# Side-chain substitutions in a minibinder against a Nocardia DUF2000 protein

The starting design is an 81-residue helical minibinder set against a DUF2000 domain-containing protein from Nocardia. Every structure and binding outcome described here is computed, and none is measured.

Target sequence: MKLYVVINRLLREDPGRAINVAAHAMAGLVAKAACKAPDLLQAMAFIDYPDASGTSHDFISAHGLIVLSAKTGQLKTLRRTFTEQDVHSIDFCDGMLDGSTDEQLARVAATPEEDIVPLCVAAFGPVDTIDPHTRRLSLWR

Starting binder sequence: RIFSERFINRLKARAAKTSNPNLKEHLNLLVEDSEAINASPDGSQEDRLDIMGAIEYQLLIADLSPDDEAALESFAEELAQ

In silico complex, binder last:
């Protein structure tokens, strides 16, 4: 099992936005598991890391997190594939940037699925389920 | 030209030499991608970073012999220039 965050390469020249989008998508991935798949949340293995003084540093997943880069078309394919294979996943789309929440909701609601531009896809699942779809991608740089 | 003929020939040579079938498949895909990027009018330094990151991803996740690992490290180092 691993955590994956795949960021649209368009954001490479805007690292603050790339970090913002990735953090939102990861938080949404975990929140979706908490609300809809509690056994999957448990499998994410969020644990405490106590130090030598017994001070808590909690919670971080004990699974690896892989941060990848992809083009828009690759992200669309990945989103579709994860949906078809019932992989626990979420996307962050371009309509979710900028403006108020109400403006973002209106913008996304006016956009058909085929026209949605994914900026990030986050996923959690077995390595042998996800790696066939991500192995051609690049580490984020 | 984003990738030199020398670089692509080095990828091909490692693909032919390795006994690791997963690495062989990956290197052949990298050759194909590198050649397509060179042929594209839209090829850029962003594409160079993508190929470098793909090699680094294999170094992270693949079970590689010492010789294959050293070859991939050399490929990534060449692209990092």
């Amino acid at each position: 099992m691993k955590l994956y965050v795949v960021i649209n390469r368009l954001l490479r020249e805007d690292p603050g936005r790339a970090i913002n989008v990735a953090a939102h998508a990861m938080a949404g991935l975990v929140a979706k598991a908490a609300c809809k798949a509690p056994d999957l949340l448990q499998a994410m293995a969020f644990i405490d890391y106590p130090d030598a003084s017994g001070t808590s540093h909690d919670f971080i997943s004990a699974h690896g997190l892989i941060v990848l880069s992809a083009k828009t078309g690759q992200l669309k394919t990945l989103r579709r594939t994860f949906t078809e294979q019932d992989v626990h996943s979420i996307d962050f789309c371009d309509g979710m940037l900028d403006g108020s929440t109400d403006e973002q909701l209106a913008r996304v609601a006016a956009t058909p699925e085929e026209d949605i531009v994914p900026l990030c896809v986050a996923a959690f699942g077995p390595v042998d389920t996800i790696d066939p779809h991500t192995r051609r991608l690049s580490l984020w740089r | 030209r984003i990738f030199s003929e020398r670089f692509i020939n080095r990828l091909k040579a490692r693909a032919a030499k390795t006994s690791n079938p997963n690495l062989k498949e990956h290197l052949n895909l990298l050759v194909e991608d590198s050649e397509a990027i060179n042929a594209s009018p839209d090829g850029s330094q962003e594409d160079r970073l993508d190929i470098m990151g793909a090699i680094e991803y294999q170094l992270l996740i693949a079970d590689l012999s010492p010789d294959d690992e050293a070859a991939l490290e050399s490929f990534a180092e060449e692209l990092a220039q």

The binder sits mainly on its third helix, facing an arginine-rich surface. Its Glu46, Asp47, Asp50 and Glu56 form salt bridges among target Arg9, Arg12, Lys71 and Arg141. Binder Gly53 makes a backbone-to-backbone hydrogen bond with target Leu139, and Tyr57 rests on target Ile66, Leu68, Arg135 and Leu139. From helix 2, Leu29 and Asp33 engage target Arg136. Each variant is built on and compared with the incumbent, the best design so far, and all substitutions are in the binder.

(1) A54W with Y57W has a negative predicted effect. Ala54 originally hydrogen-bonds through backbone to target Ser138, beside the hydrophobic seat of Tyr57. The variant has no reliable placement, perhaps because two tryptophans crowd this closely fitted face.

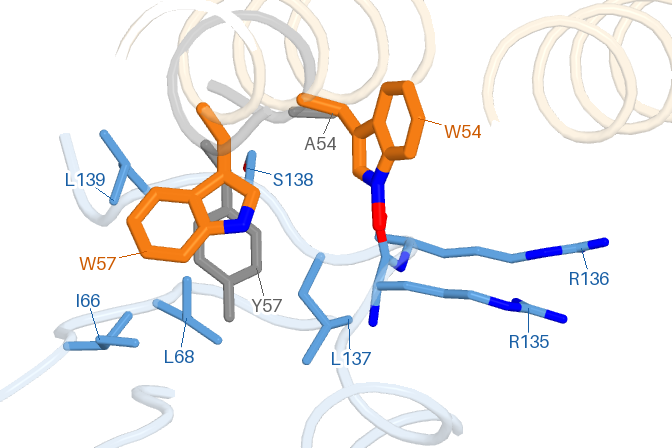
A54W and Y57W near target Ile66, Leu68 and Arg135 to Leu139, with old side chains gray, new ones orange and target residues blue. These views use one predicted model apiece and draw its polar contacts as dashes; the text follows the consensus of the predictions, so the two can differ.

(2) D33E with G43A leaves the prediction essentially unchanged. The longer acid in helix 2 gives up the salt bridge to target Arg136, while loop position 43 has no stable contact either way. That bridge appears dispensable here, and the starting design remains the incumbent.

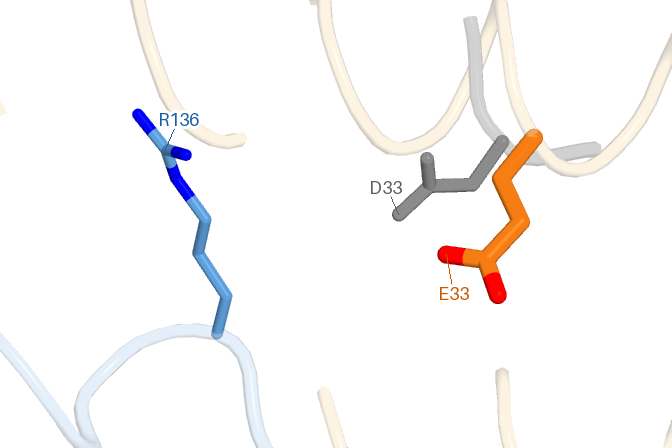
D33E beside target Arg136.

(3) N20D is predicted to be neutral and is not kept. Neither the amide nor the acid at this loop position makes lasting contact with the target.

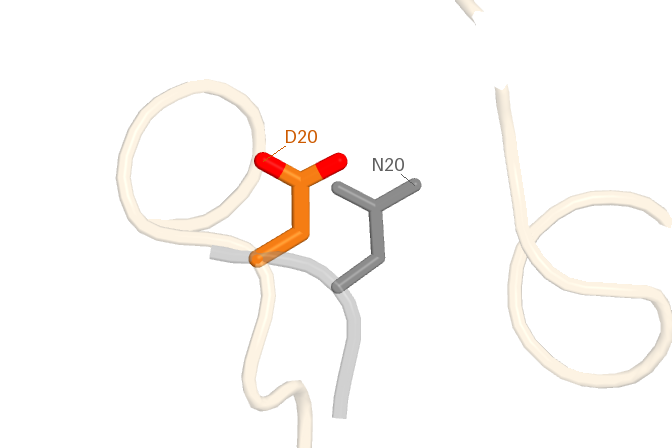
N20D, with no target residue near enough to draw.

(4) L49F with E56M brings neither a predicted gain nor a loss, and is set aside. In helix 3, Leu49 packs against target Arg12, whereas phenylalanine only grazes Ser138 and Arg141. Methionine cannot keep Glu56's salt bridge to target Arg141, but a new one between binder Glu32 and target Arg136 may compensate.

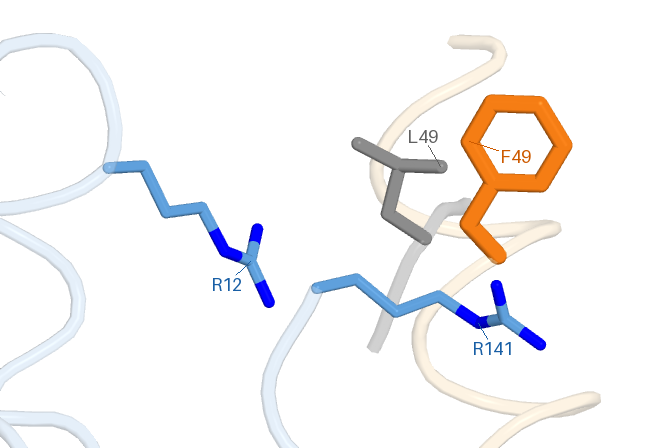
L49F with target Arg12 and Arg141.

(5) F3V with N20D yields a predicted gain and becomes the incumbent. Neither loop position holds the target before or after. Elsewhere, binder Glu46 no longer lies close to the like-charged target Glu13, and Asp50 shifts its packing from target Arg9 to Ser138. Since N20D alone is neutral, F3V or the pairing seems responsible, by an indirect route.

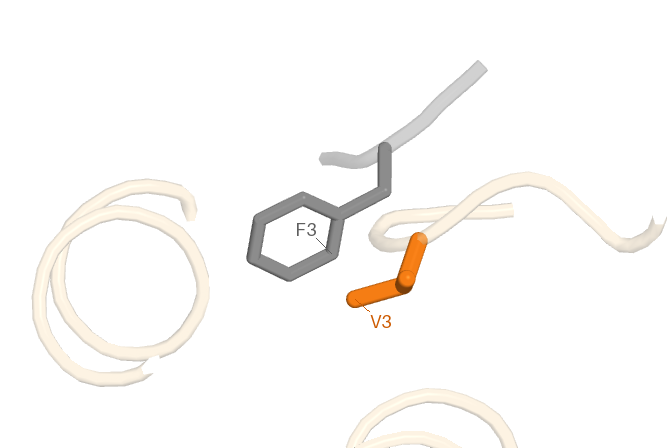
F3V, with no target residue within drawing range.

(6) For D33L with E56D, the predicted effect is negative. Leucine removes the salt bridge to target Arg136. Aspartate gains one to target Arg141, where the incumbent's Glu56 only brushes Leu139, but binder Asp47 loses its bridge to target Lys71. A new charge pair thus does not ensure a better interface.

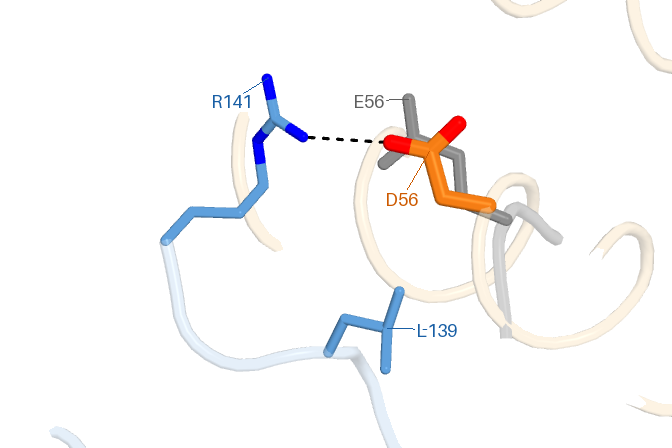
E56D with target Leu139 and Arg141.

(7) D50T produces a predicted loss. From helix 3, Asp50 bridges both target Arg9 and Arg12. Threonine packs against Arg9 and has a backbone hydrogen bond to Ser138, but cannot balance the arginines' charge. This single substitution suggests that the carboxylate matters.

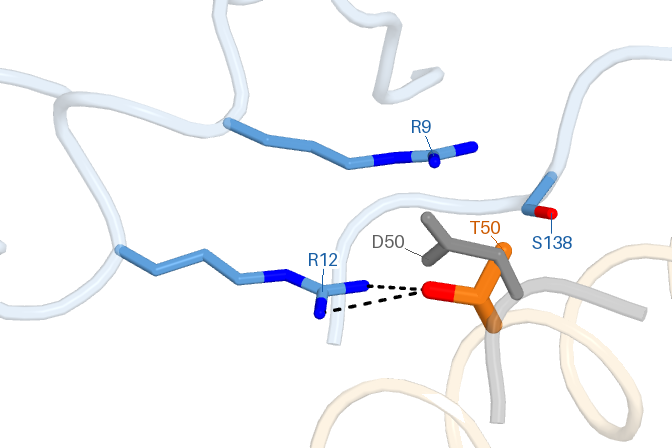
D50T among target Arg9, Arg12 and Ser138.

(8) E69R has a positive predicted effect and is carried forward. This helix 4 position makes no persistent target contact with either charge, and binder Gln58 loses a hydrogen bond to the backbone of target Arg135. The contacts do not explain the gain.

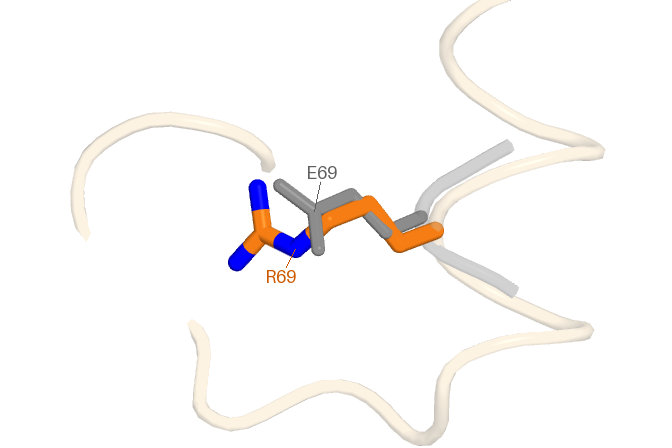
E69R, with no target residue close enough to show.

(9) E56F with Y57L gives a large predicted loss. In the incumbent, Glu56 pairs with target Arg141, while Tyr57 covers Ile66, Leu68, Thr134 and Leu139 and hydrogen-bonds to Thr134. The variant cannot be placed with confidence. Leucine lacks tyrosine's reach and hydroxyl, a plausible cause, although Phe56 may contribute.

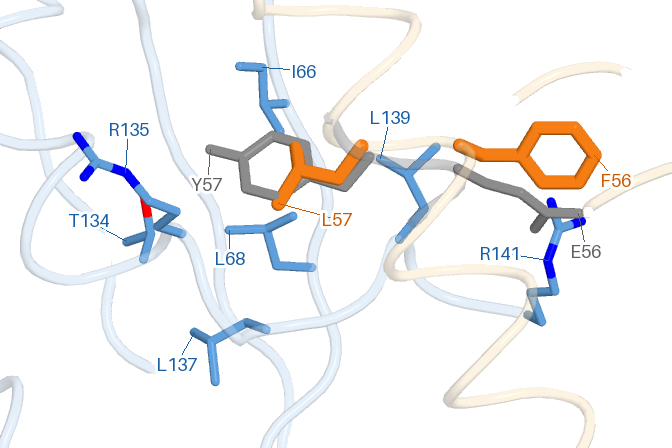
E56F and Y57L near target Ile66, Leu68, Thr134, Leu139 and Arg141.

(10) The predicted effect of E32D with L60F is strongly negative. The shorter acid in helix 2 no longer bridges to target Arg136. In helix 3, Leu60 packs against target Leu139, whereas phenylalanine only skims Ile66 and Leu139. Binder Tyr57 also loses its hold on target Thr134, so the larger ring may disturb its neighbour.

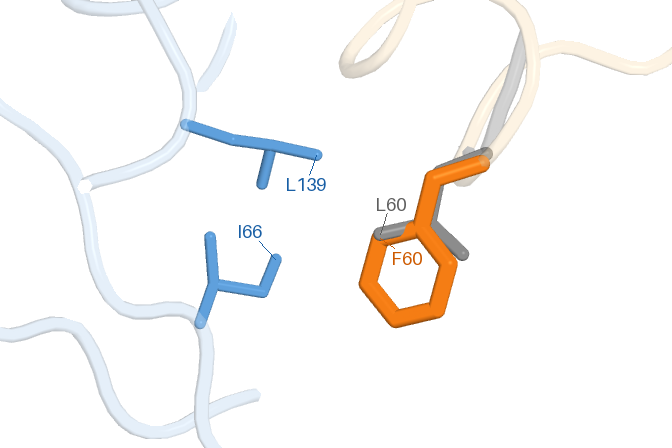
L60F with target Ile66 and Leu139.

(11) E32I with A54W results in a large predicted loss. Isoleucine removes the charge pairing with target Arg136. Where Ala54 scarcely meets the target loop, tryptophan packs against Arg136 and hydrogen-bonds to the Arg135 backbone. However, binder Glu25 and His26 lose their polar links to target Arg135, suggesting that the new contacts come at the expense of helix 2.

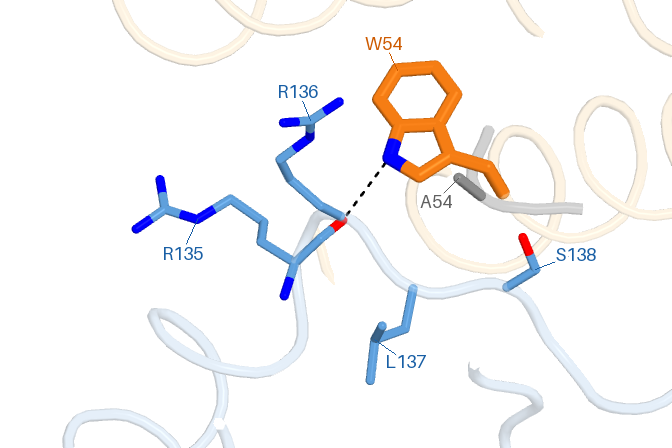
A54W against target Arg135, Arg136, Leu137 and Ser138.

(12) With M52N and Y57R, the predicted loss is large. Met52 makes only glancing contact with target Arg141, whereas Tyr57 occupies the hydrophobic patch, and no dependable arrangement emerges once both are replaced. Arginine probably suits neither that patch nor its positive surroundings, though its effect is not isolated.

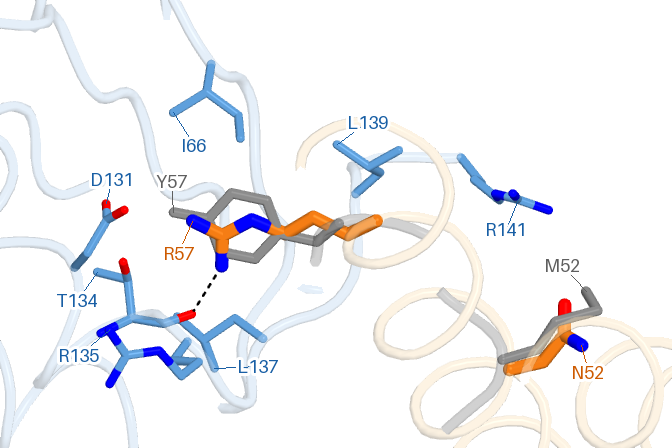
M52N and Y57R near target Ile66, Asp131, Thr134, Leu139 and Arg141.

(13) Q58F has a negative predicted effect. Gln58, in helix 3, lightly touches target Arg135, and phenylalanine finds no stable contact. Binder Asn22 and His26 also release Arg135, so a bulky nonpolar group here may unsettle the way helix 2 meets the target loop.

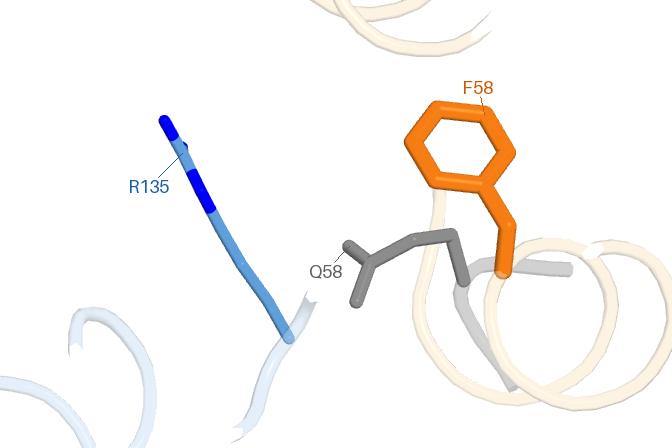
Q58F beside target Arg135.

(14) E32Q with D33L leads to a large predicted loss. Both original acids bridge to target Arg136, and neither neutral replacement keeps contact. Binder Glu25 switches from target Arg135 to Arg136, while Asn22 and His26 lose contacts with Arg135. Helix 2 appears to rearrange when this acidic pair is removed.

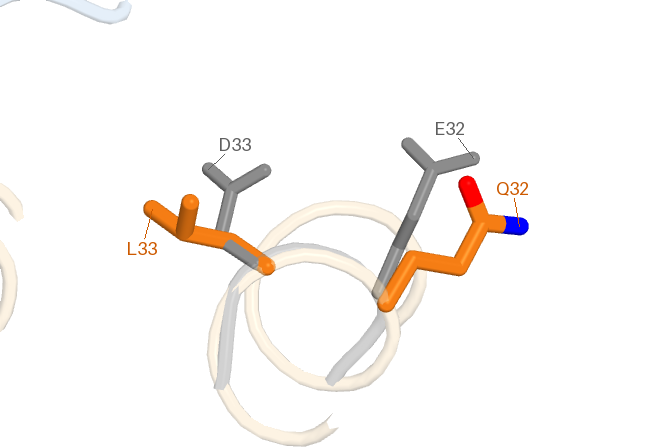
E32Q and D33L, with the old binder overlaid on the new pose and no target residue near enough to draw.

(15) For D33E with A54Y, the predicted effect is strongly negative. Tyrosine packs against target Arg136, which alanine hardly touches, but neither binder Glu32 nor the new Glu33 bridges to that arginine. Because D33E is tolerated in variant 2, the ring is the likelier cause, although the backgrounds differ.

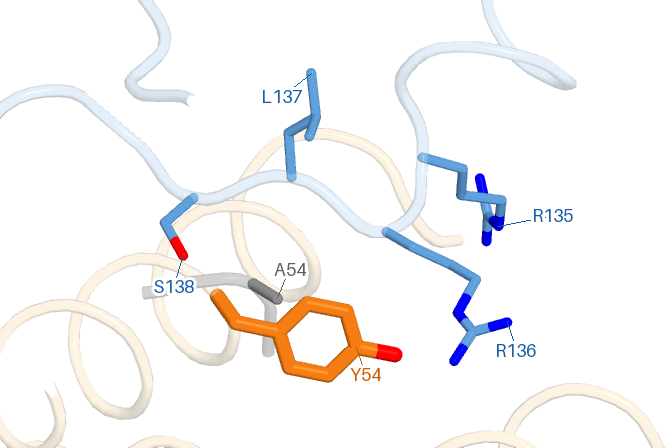
A54Y against target Arg135, Arg136, Leu137 and Ser138.

(16) R1S with M52K gives a predicted gain, and both enter the incumbent. Position 1 has no lasting target contact, and lysine gives up Met52's faint touch on target Arg141. Binder Glu46 trades its salt bridge to target Arg9 for a salt bridge and backbone hydrogen bond to Arg141, while Glu25 packs against target Arg135. These shifts may underlie the gain, which cannot be assigned to either substitution.

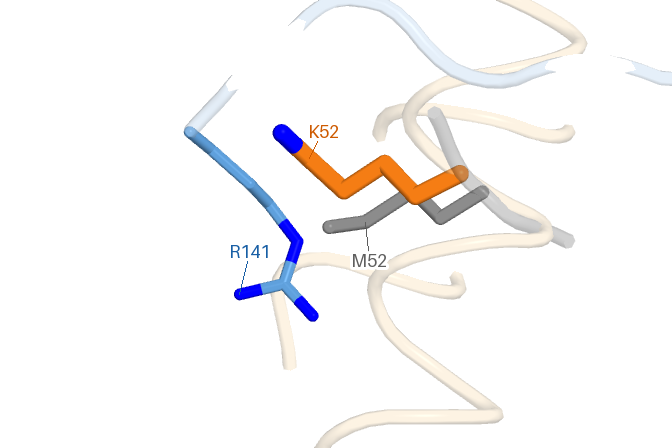
M52K near target Arg141.

(17) E46Y causes a large predicted loss. Glu46, in helix 3, bridges target Arg12 and Arg141, whereas tyrosine only packs against Arg12 and Glu13. Binder Lys52 now lies near the like-charged Arg141, and Glu25 loses target Arg135. Aromatic packing appears a poor exchange for an acid between arginines.

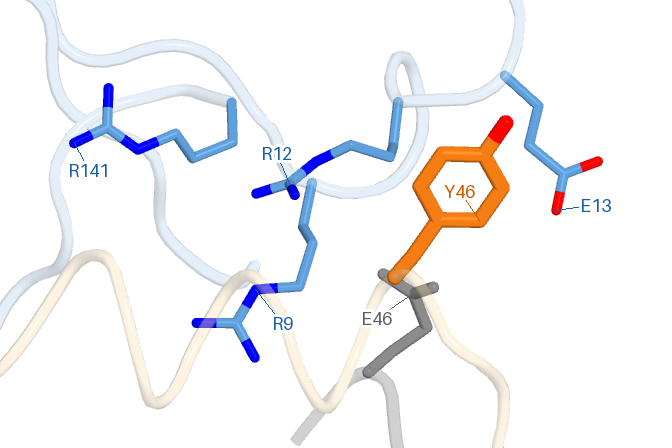
E46Y among target Arg9, Arg12, Glu13 and Arg141.

(18) L29A with A54F has a strongly negative predicted effect. Alanine in helix 2 retains little of Leu29's packing on target Arg136, and Phe54 packs there instead. Binder Asn22 and Glu25 lose target Arg135, again suggesting that a ring at position 54 competes with helix 2.

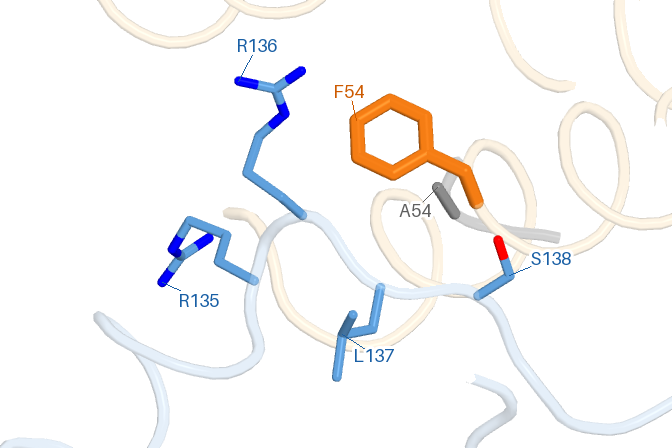
A54F against target Arg135, Arg136, Leu137 and Ser138.

The best design overall is variant 16, carrying R1S, F3V, N20D, M52K and E69R. Its interface is modelled with confidence, and its predicted gain over the start is large, although none of these five residues makes steady contact with the target.

Final binder sequence: SIVSERFINRLKARAAKTSDPNLKEHLNLLVEDSEAINASPDGSQEDRLDIKGAIEYQLLIADLSPDDRAALESFAEELAQ

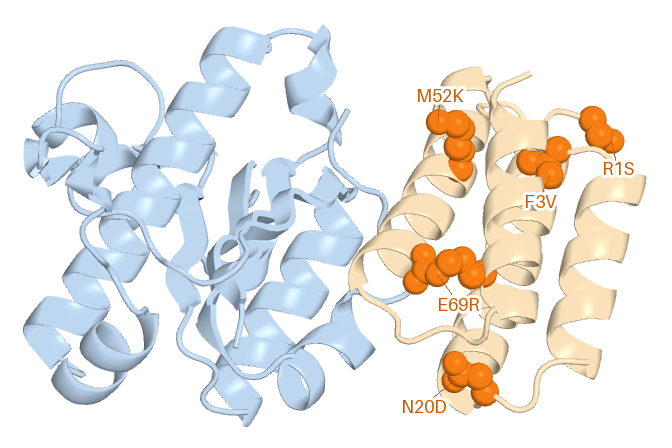
The final complex, with the target pale blue, the binder pale orange and side chains that differ from the start as orange spheres.

Against this target, the predictions favor acids facing the arginines. The clearest cases are binder Glu46 and Asp50, each costly to replace alone, which together with Asp47 engage target Arg9, Arg12 and Arg141. On helix 2, the favored arrangement has Glu32, Asp33 and the nonpolar Leu29 around target Arg136, with Asn22, Glu25 and His26 holding Arg135.

Along helix 3, the models favor small residues at Gly53 and Ala54, close to the target's Ser138 and Leu139, followed by Tyr57, whose ring covers the hydrophobic patch and whose hydroxyl can reach Thr134. They disfavor neutralizing the central acids and placing a large ring at position 58. Aromatics at 54 and replacements of Glu32 or Tyr57 also accompany predicted losses every time, though always alongside a second substitution. The predicted gains come from leaving this interface's side chains intact and varying positions at its margin or beyond.